The binder covers a patch of the target made of two short helical stretches, the loop that joins them and some neighbouring strand and loop residues. It is a mixed surface, with acidic side chains lying among aromatic and aliphatic ones. The target is a halobacterial output domain-containing protein from Natrinema salaciae, possibly just one domain of it, and the binder is a nanobody.

Target sequence: MAPIEGAQSRSATVVWERDITMPSRQAVYEPETDGTPVTAIVRVLKDATPTDSATLPPLFDSIDPEAVNALYSDDDRTEYPRLTFTHDRFLVTIDRTRRITVREIR

Starting nanobody: QVQLQESGGGLVQAGGSLRLSCAASGTISSLDNMGWYRQAPGKEREFVATIFAGDITVYADSVKGRFTISRDNAKNTVYLQMNSLKPEDTAVYYCAVWPAGRSGARYWGQGTQVTVSS

Modelled complex:
Amino acid sequence: MAPIEGAQSRSATVVWERDITMPSRQAVYEPETDGTPVTAIVRVLKDATPTDSATLPPLFDSIDPEAVNALYSDDDRTEYPRLTFTHDRFLVTIDRTRRITVREIR
Amino acid sequence: QVQLQESGGGLVQAGGSLRLSCAASGTISSLDNMGWYRQAPGKEREFVATIFAGDITVYADSVKGRFTISRDNAKNTVYLQMNSLKPEDTAVYYCAVWPAGRSGARYWGQGTQVTVSS
């Protein structure tokens, strides 16, 4: 199992592996199909959300979506920053290759 | 709840500088992403700059190289240093804060007016 030891969540310096019983969901941002990085994040969050769960709040409640799009939209970069934030019950990570990982936390 | 108070706006000549501050108070227990938006008369509110945890900063193209966002976590305060100001930077500048945590909600300040005269 690859560790989930991110350096921090969006507003904390450290959010490490928690007692997570759910598997992670991952996808790579696909500019041609997603259009924007935020759309890709929403897609992965939807894939991680059971259909009988309460609807997730808007992403704008948890992170600045225009900032996220600005940070990850440039297709000409050779590498991207690593960003981690919490949205509802999920820990969301975007890595240096624009891979999005979503893990449920308790 | 989080309360936000902007300050530092005003009237300045083109080419001048201003420093905006936004102090957050209330129930803030962890580092949040914090940012600035602006709204000029007759236009939609637009993104200016955001600072994430780990001091990752992001800027709108129109302000890159002229504006610098920073924060002082001990004071729960975010700053926007604005240099080489242009008349098109004239707007009400709003602070925005995204608190950490499962039930996070976005908060906006009341805004501070920046007017750049030619």
């Amino acid at each position: 199992m690859a560790p989930i030891e991110g350096a921090q969540s969006r507003s904390a310096t450290v959010v490490w592996e928690r007692d997570i019983t759910m598997p992670s969901r991952q996808a790579v941002y696909e500019p041609e199909t997603d259009g924007t990085p935020v759309t890709a994040i929403v897609r992965v969050l939807k894939d991680a959300t059971p259909t009988d769960s309460a609807t997730l709040p808007p992403l704008f409640d948890s992170i600045d979506p225009e900032a996220v799009n600005a940070l990850y939209s440039d297709d000409d970069r050779t590498e991207y920053p690593r960003l981690t934030f919490t949205h509802d019950r999920f820990l969301v990570t975007i890595d240096r290759t624009r891979r999005i990982t979503v893990r449920e936390i308790r | 709840q989080v309360q936000l108070q902007e300050s530092g706006g005003g009237l300045v000549q083109a080419g001048g500088s201003l420093r905006l501050s936004c102090a957050a108070s209330g129930t803030i227990s962890s580092l949040d992403n914090m940012g600035w938006y602006r709204q000029a008369p007759g236009k939609e509110r637009e993104f200016v700059a955001t600072i994430f945890a780990g001091d990752i900063t992001v800027y709108a193209d129109s302000v890159k190289g002229r504006f610098t966002i920073s924060r002082d976590n001990a004071k729960n305060t975010v700053y926007l240093q604005m240099n080489s100001l242009k008349p098109e930077d004239t707007a009400v500048y709003y602070c925005a804060v995204w608190p950490a945590g499962r039930s996070g909600a976005r908060y906006w300040g009341q805004g501070t007016q920046v007017t750049v005269s030619s």

Residues are numbered sequentially along each chain, with no antibody scheme applied. Every structure and outcome here is a computer prediction of the interface, and none is a laboratory measurement.

In the starting design, the nanobody's Tyr37 and Thr50 hydrogen-bond to the target's Asp64, and its Phe47 lies over Asp64, Glu66 and Ala67. From CDR2, Phe52, Ile56 and Val58 cover a nonpolar area around the target's Ala67 and Leu71, while Asn33 of CDR1 touches the target's Ile63. The binder's Trp98, Arg106 and Trp108 gather around the target's Phe60. Each mutant is made from the best design so far and compared with it.

The first mutant, L31G, is predicted to bind better than the start. Position 31 is in CDR1, and neither leucine nor glycine holds a lasting contact with the target, so the contacts do not explain the gain. Glycine may let the loop settle into a more suitable shape. The edit is carried forward.

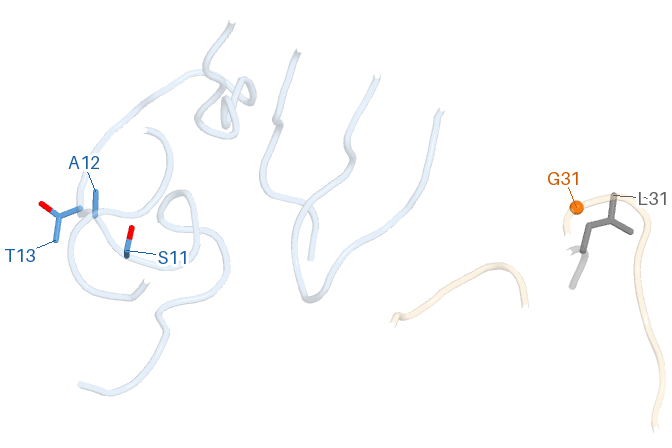
L31G near the target's Ser11, Ala12 and Thr13, with the old side chain in gray, the new one in orange and target residues in blue. Each close-up shows one of several predicted models, with close polar atoms joined by dashes; the text follows the consensus of the predictions, so the two can differ.

With D32N, computed binding goes down sharply. This neighbouring CDR1 residue stays clear of the target as either aspartate or asparagine. The edit removes a negative charge while barely changing size, so the aspartate may help organize the binder's own loops, though nothing at the interface shows this. Asp32 stays.

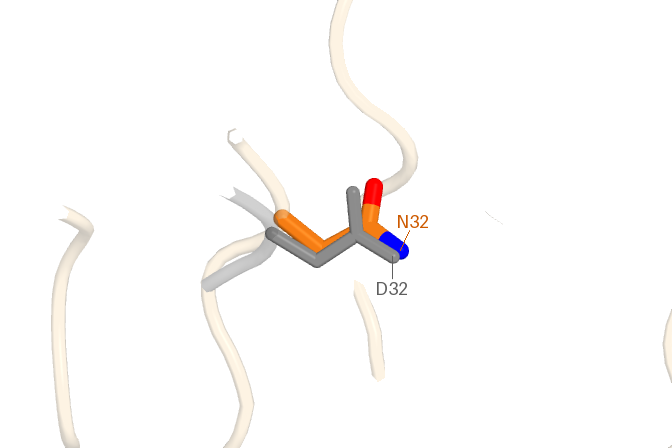
D32N, with no target residue close enough to be drawn.

I56R+V58A+G101E is predicted to bind worse. In CDR2, Ile56 rests against the target's Leu71 and Pro81; arginine keeps Pro81 and hydrogen-bonds to the backbone of Arg82, but leaves Leu71. Alanine at 58 still meets the target's Ala67 and Leu71 but no longer reaches Ala70. In CDR3, glutamate at 101 loses the glycine's faint contact with the target's Thr86. Thinner nonpolar cover on the helix is a plausible cause, but the three edits cannot be separated, and all are dropped.

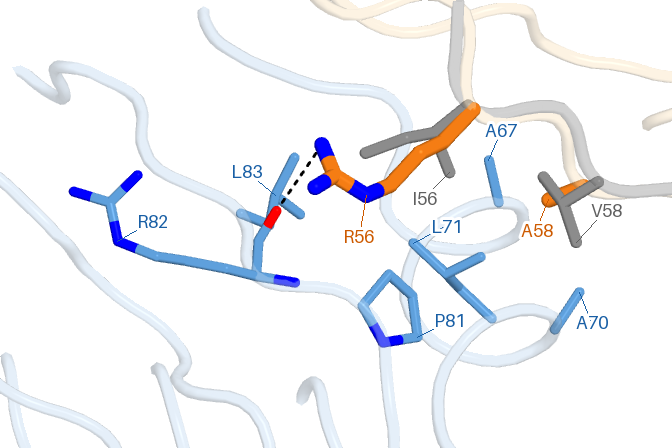
V58A and I56R beside the target's Ala67, Ala70, Leu71, Pro81 and Arg82.

Computed binding also goes down for R106G. In the best design so far, this CDR3 arginine lies against the target's Phe60, hydrogen-bonds to its backbone and forms a salt bridge with Asp61. Glycine keeps none of that. The position appears to need a side chain that reaches the target, although this mutant cannot say whether charge or bulk matters more. Arg106 is retained.

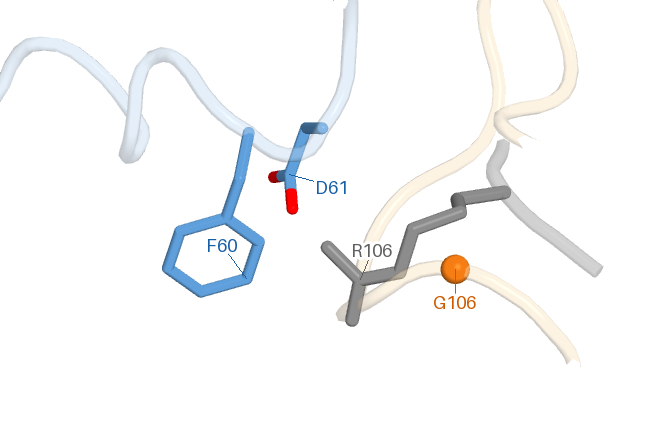
R106G next to the target's Phe60 and Asp61.

The mutant I56M+S103P+G104R comes out worse in predicted binding. Methionine at 56 meets the target's Leu71 and Pro81 just as isoleucine does. In CDR3, Ser103 touches the target's His87 and hydrogen-bonds to the backbone of Asp88, and proline, which cannot donate a hydrogen bond, loses both contacts. Arg104 leans on the target's Asp61, which the glycine only grazes, and the binder's Phe47 gains a backbone hydrogen bond to Glu66. These additions may not make up for what Ser103 provides, but no edit is isolated and none is kept.

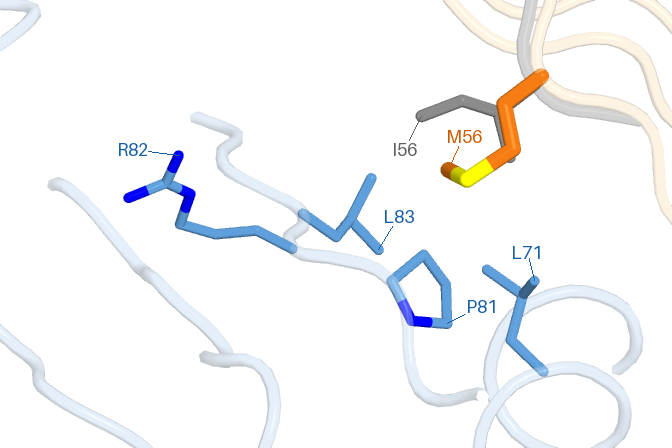
I56M with the target's Leu71, Pro81, Arg82 and Leu83, the old binder laid onto the new pose.

For I56M+V58I+G104Y, computed binding goes down a long way. The prediction cannot place this mutant reliably on the target, so there are no new contacts to read. Methionine at 56 was compatible with a docked pose in the previous mutant, which casts suspicion on the other two edits. Isoleucine adds bulk where Val58 meets the target's Ala67, Ala70 and Leu71, and tyrosine puts a large ring where Gly104 skims Asp61 and Ser62. Either could crowd the interface, and the set is discarded.

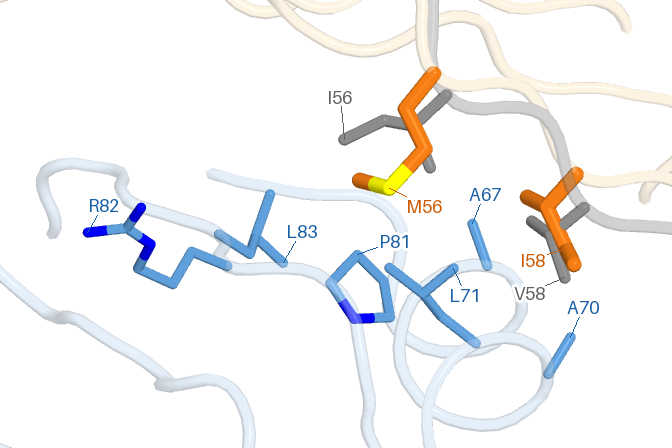
V58I and I56M by the target's Ala67, Ala70, Leu71, Pro81 and Leu83.

P99L is predicted to bind better. The CDR3 proline has no stable contact with the target, and leucine only brushes Asp61 and Ser62. More happens elsewhere: the binder's Asn33 now touches the target's Ile63 and hydrogen-bonds to the backbone of Asp64, Thr50 settles against Asp64, and Arg106 gives up its hydrogen bond to the Phe60 backbone. Removing proline's backbone constraint next to Trp98 may let the binder seat differently, which seems a likelier explanation than leucine's own light contact. This mutant becomes the best design so far.

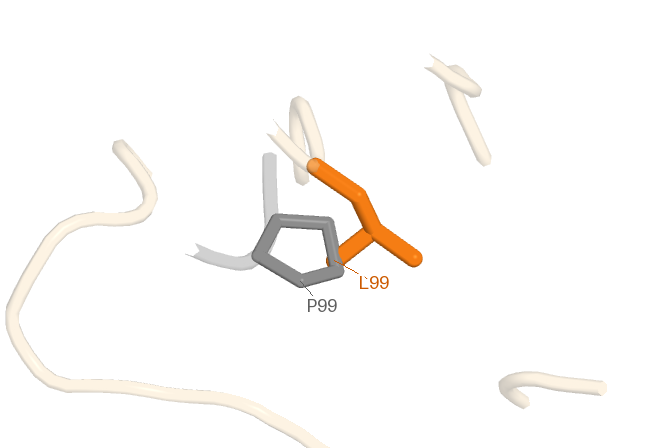
P99L, which has no target residue near enough to draw.

F52Y+I56M+R106Y is predicted to bind far worse, and no dependable pose emerges. Before the edits, the binder's Phe52 sits among the target's Ile63, Ala67, Val68, Leu71 and Leu83, all nonpolar, where a tyrosine hydroxyl could struggle to find room or a partner. The mutant also puts a rigid ring where Arg106 meets the target's Phe60, and a flexible methionine where Ile56 meets Leu71 and Pro81. The blame cannot be assigned to one edit, and none goes forward.

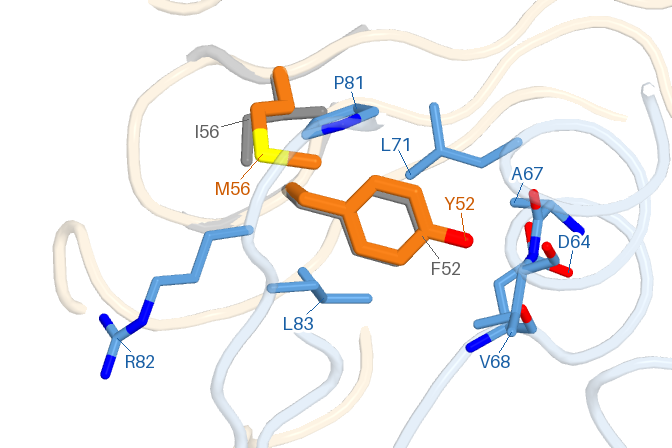
F52Y and I56M among the target's Ala67, Val68, Leu71, Pro81 and Leu83, the mutant laid onto the earlier design's pose.

V58L alone sends computed binding steeply down. Valine fits against the target's Ala67, Ala70 and Leu71, whereas the leucine mutant has no trustworthy placement. Both side chains are hydrophobic, so the problem is probably shape: the small alanines let the helix come close to the binder, leaving little space for a longer residue. That reading also fits the earlier mutant containing Ile58. Valine remains.

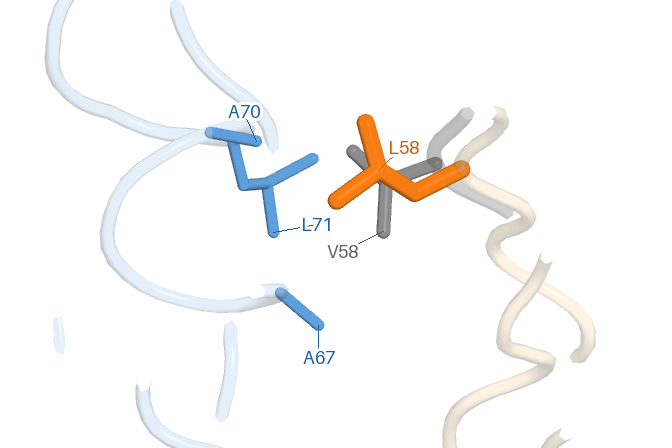
V58L facing the target's Ala67, Ala70 and Leu71.

With W98K, the nanobody is predicted to bind much worse. The CDR3 tryptophan hydrogen-bonds to the backbone of the target's Phe60 and spreads across Asp61, Ser62, Ile63 and Asp64. With lysine, the prediction finds no convincing complex. A positive charge might seem suited to the two aspartates, but a thin, flexible chain probably cannot replace a broad ring that both covers the surface and holds a hydrogen-bond donor in place. Trp98 is kept.

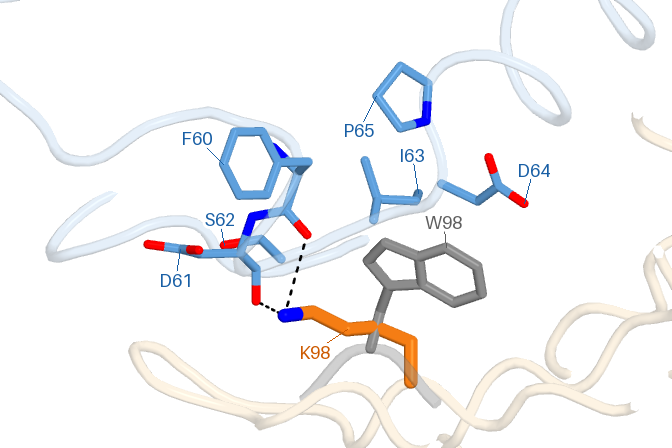
W98K alongside the target's stretch from Phe60 to Pro65.

Computed binding goes down heavily with T50L. The CDR2 threonine hydrogen-bonds to the target's Asp64 and contacts both it and Ala67, while leucine only presses on Asp64. The binder's Asn33 also loses its hold on Ile63 and Asp64, and Phe52 comes off Ala67, although Arg106 regains its bond to the Phe60 backbone. Covering a carboxylate with hydrocarbon while removing one of its partners is usually costly, and the extra bulk may displace neighbours too. The edit is rejected.

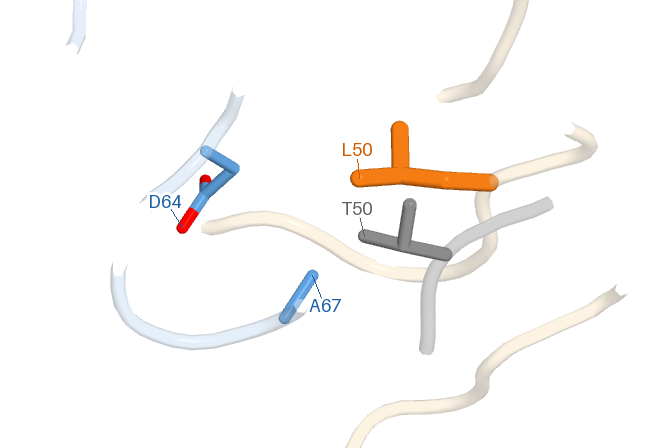
T50L at the target's Asp64 and Ala67.

R102D+G104L+A105S, all in CDR3, is predicted to bind worse. Arg102 lightly touches the target's Pro57 and Asp88, and aspartate makes no regular contact, perhaps because of the acidic surroundings. Leu104 reaches the target's Pro57, but Ser105 only skims Asp61, without the backbone-to-backbone hydrogen bond that Ala105 makes there. The Asn33 and Thr50 contacts gained with P99L disappear, and the bond from Arg106 to the Phe60 backbone returns. The loop seems to shift as a whole, with no single edit clearly responsible, and the best design so far stands.

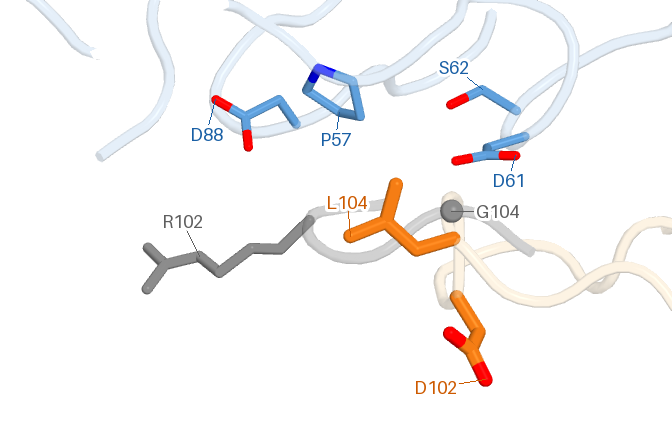
G104L and R102D near the target's Pro57, Asp61, Ser62 and Asp88.

For I56L+L99K+R106L, computed binding goes up. Leu56 meets the same target residues as isoleucine, Leu71 and Pro81, and Lys99 makes no persistent contact. Where Arg106 touches only Phe60, Leu106 lies against both Phe60 and Asp61 and forms a backbone-to-backbone hydrogen bond with Asp61. The binder's Tyr37 now reaches Phe60 and Phe47 reaches Asp64, while Asn33 lets go of Ile63 and Asp64, and Phe52 leaves Val68. A snugger nonpolar fit around the target's Phe60 could explain the gain, but no edit is tested alone here. All three are carried forward.

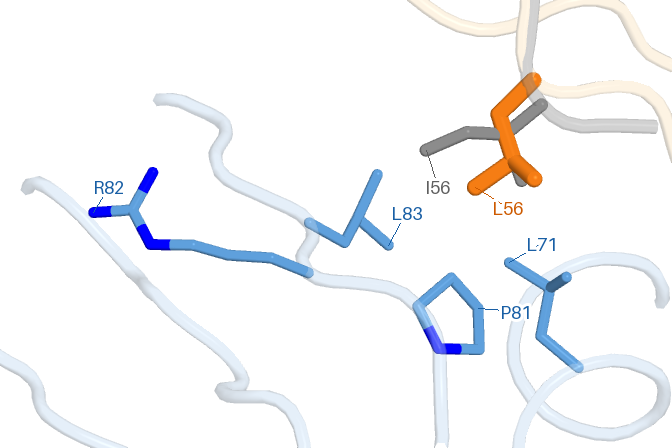
I56L beside the target's Leu71, Pro81, Arg82 and Leu83.

D32N, made on this new background, is again predicted to bind worse, though the drop is less severe. Position 32 still stays away from the target. The binder's Trp98 gains a hydrogen bond to the backbone of the target's Ile63, and Tyr37 loses Phe60. Two losses from the same edit suggest that Asp32 matters indirectly, by a route the contacts leave unclear, and it is kept.

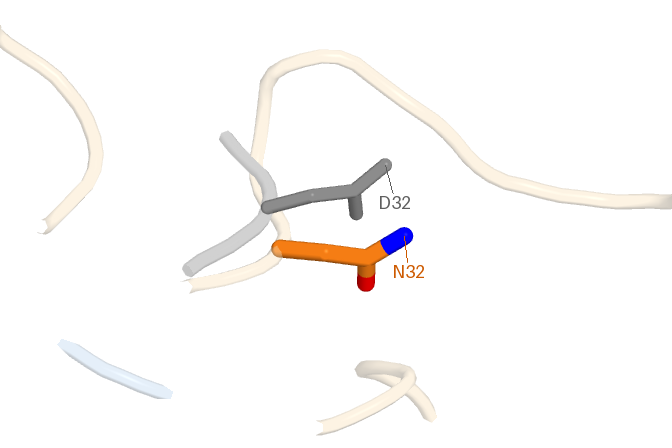
D32N, shown without target residues because none lies close enough.

With G31L+D32N+L106R, computed binding goes down. Leu31 makes no firm contact, and Asn32 just grazes the target's Ser62, Phe85 and Thr86. Arginine at 106 keeps Phe60 but loses leucine's contact and backbone bond with Asp61. The binder's Tyr37 trades Phe60 for Glu66, and Val58 picks up Ala70. Since D32N lowers predicted binding by itself, this mutant does not show that leucine beats arginine at 106. None of its edits is adopted.

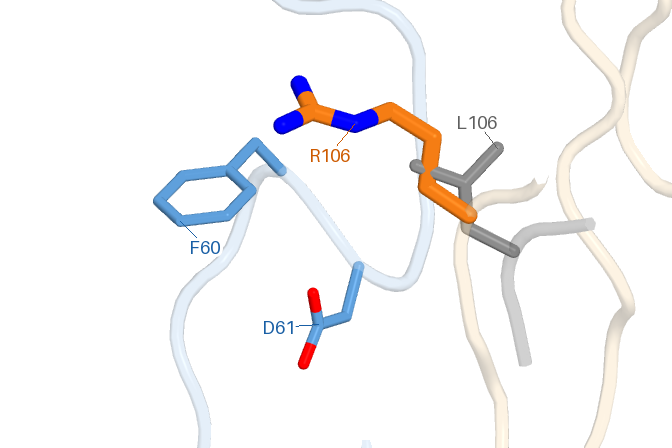
L106R against the target's Phe60 and Asp61.

L56I leaves computed binding about the same. Both isomers rest against the target's Leu71 and Pro81, and the only other change is that the binder's Val58 reaches Ala70. The position seems to accept either shape, so the earlier gain from I56L+L99K+R106L probably comes from position 99, position 106 or both. Leu56 stays.

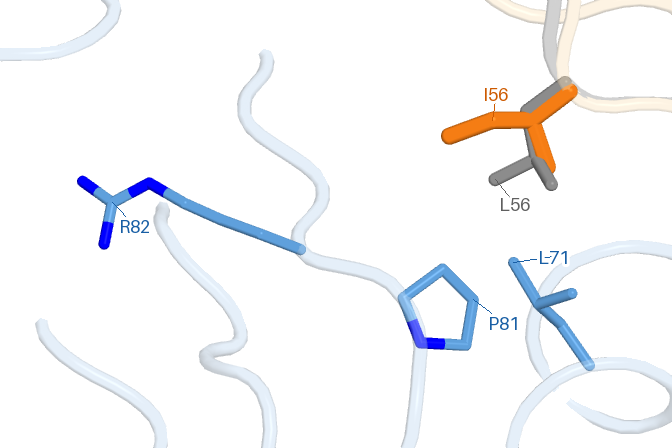
L56I with the target's Leu71, Pro81 and Arg82.

The overall best design carries L31G+I56L+P99K+R106L relative to the start. It is predicted to bind far better than the starting nanobody, with moderate confidence in the modelled interface.

Final nanobody: QVQLQESGGGLVQAGGSLRLSCAASGTISSGDNMGWYRQAPGKEREFVATIFAGDLTVYADSVKGRFTISRDNAKNTVYLQMNSLKPEDTAVYYCAVWKAGRSGALYWGQGTQVTVSS

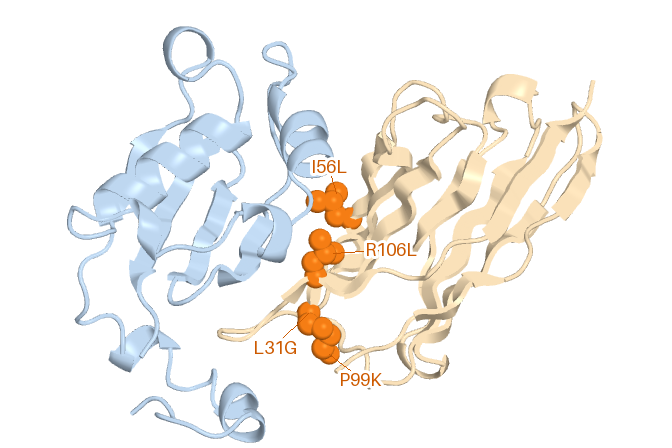
The whole final complex, with the target in pale blue, the binder in pale orange and the side chains that differ from the start as orange spheres.

The predictions favor a binder that gives the target's Asp64 hydrogen-bond partners and covers the nonpolar surface on either side. The binder's Tyr37 and Thr50 supply those partners, with Phe47 alongside, and position 50 appears to need a small polar side chain. Around the target's Phe60, the favored arrangement is a broad aromatic donor, Trp98, supported by Trp108 and a side chain at 106 that reaches the ring; leucine serves there without any charge. Along the target's Ala67 and Leu71, the best design uses Phe52, a compact Val58 and leucine at 56, where isoleucine does about as well. At the edge, its Gly101 bonds through the backbone to the target's Thr86, and Arg102 meets Arg89 and the backbone of Ile105.

Away from direct contact, the predictions favor glycine at the binder's position 31, aspartate at 32 and replacing the proline at 99. They argue against leucine at 50 or 58, lysine at 98, asparagine at 32 and glycine at 106. Tyrosine at 52 and larger residues at 104 appear only in unsuccessful combinations, so they call for caution but remain untested on their own.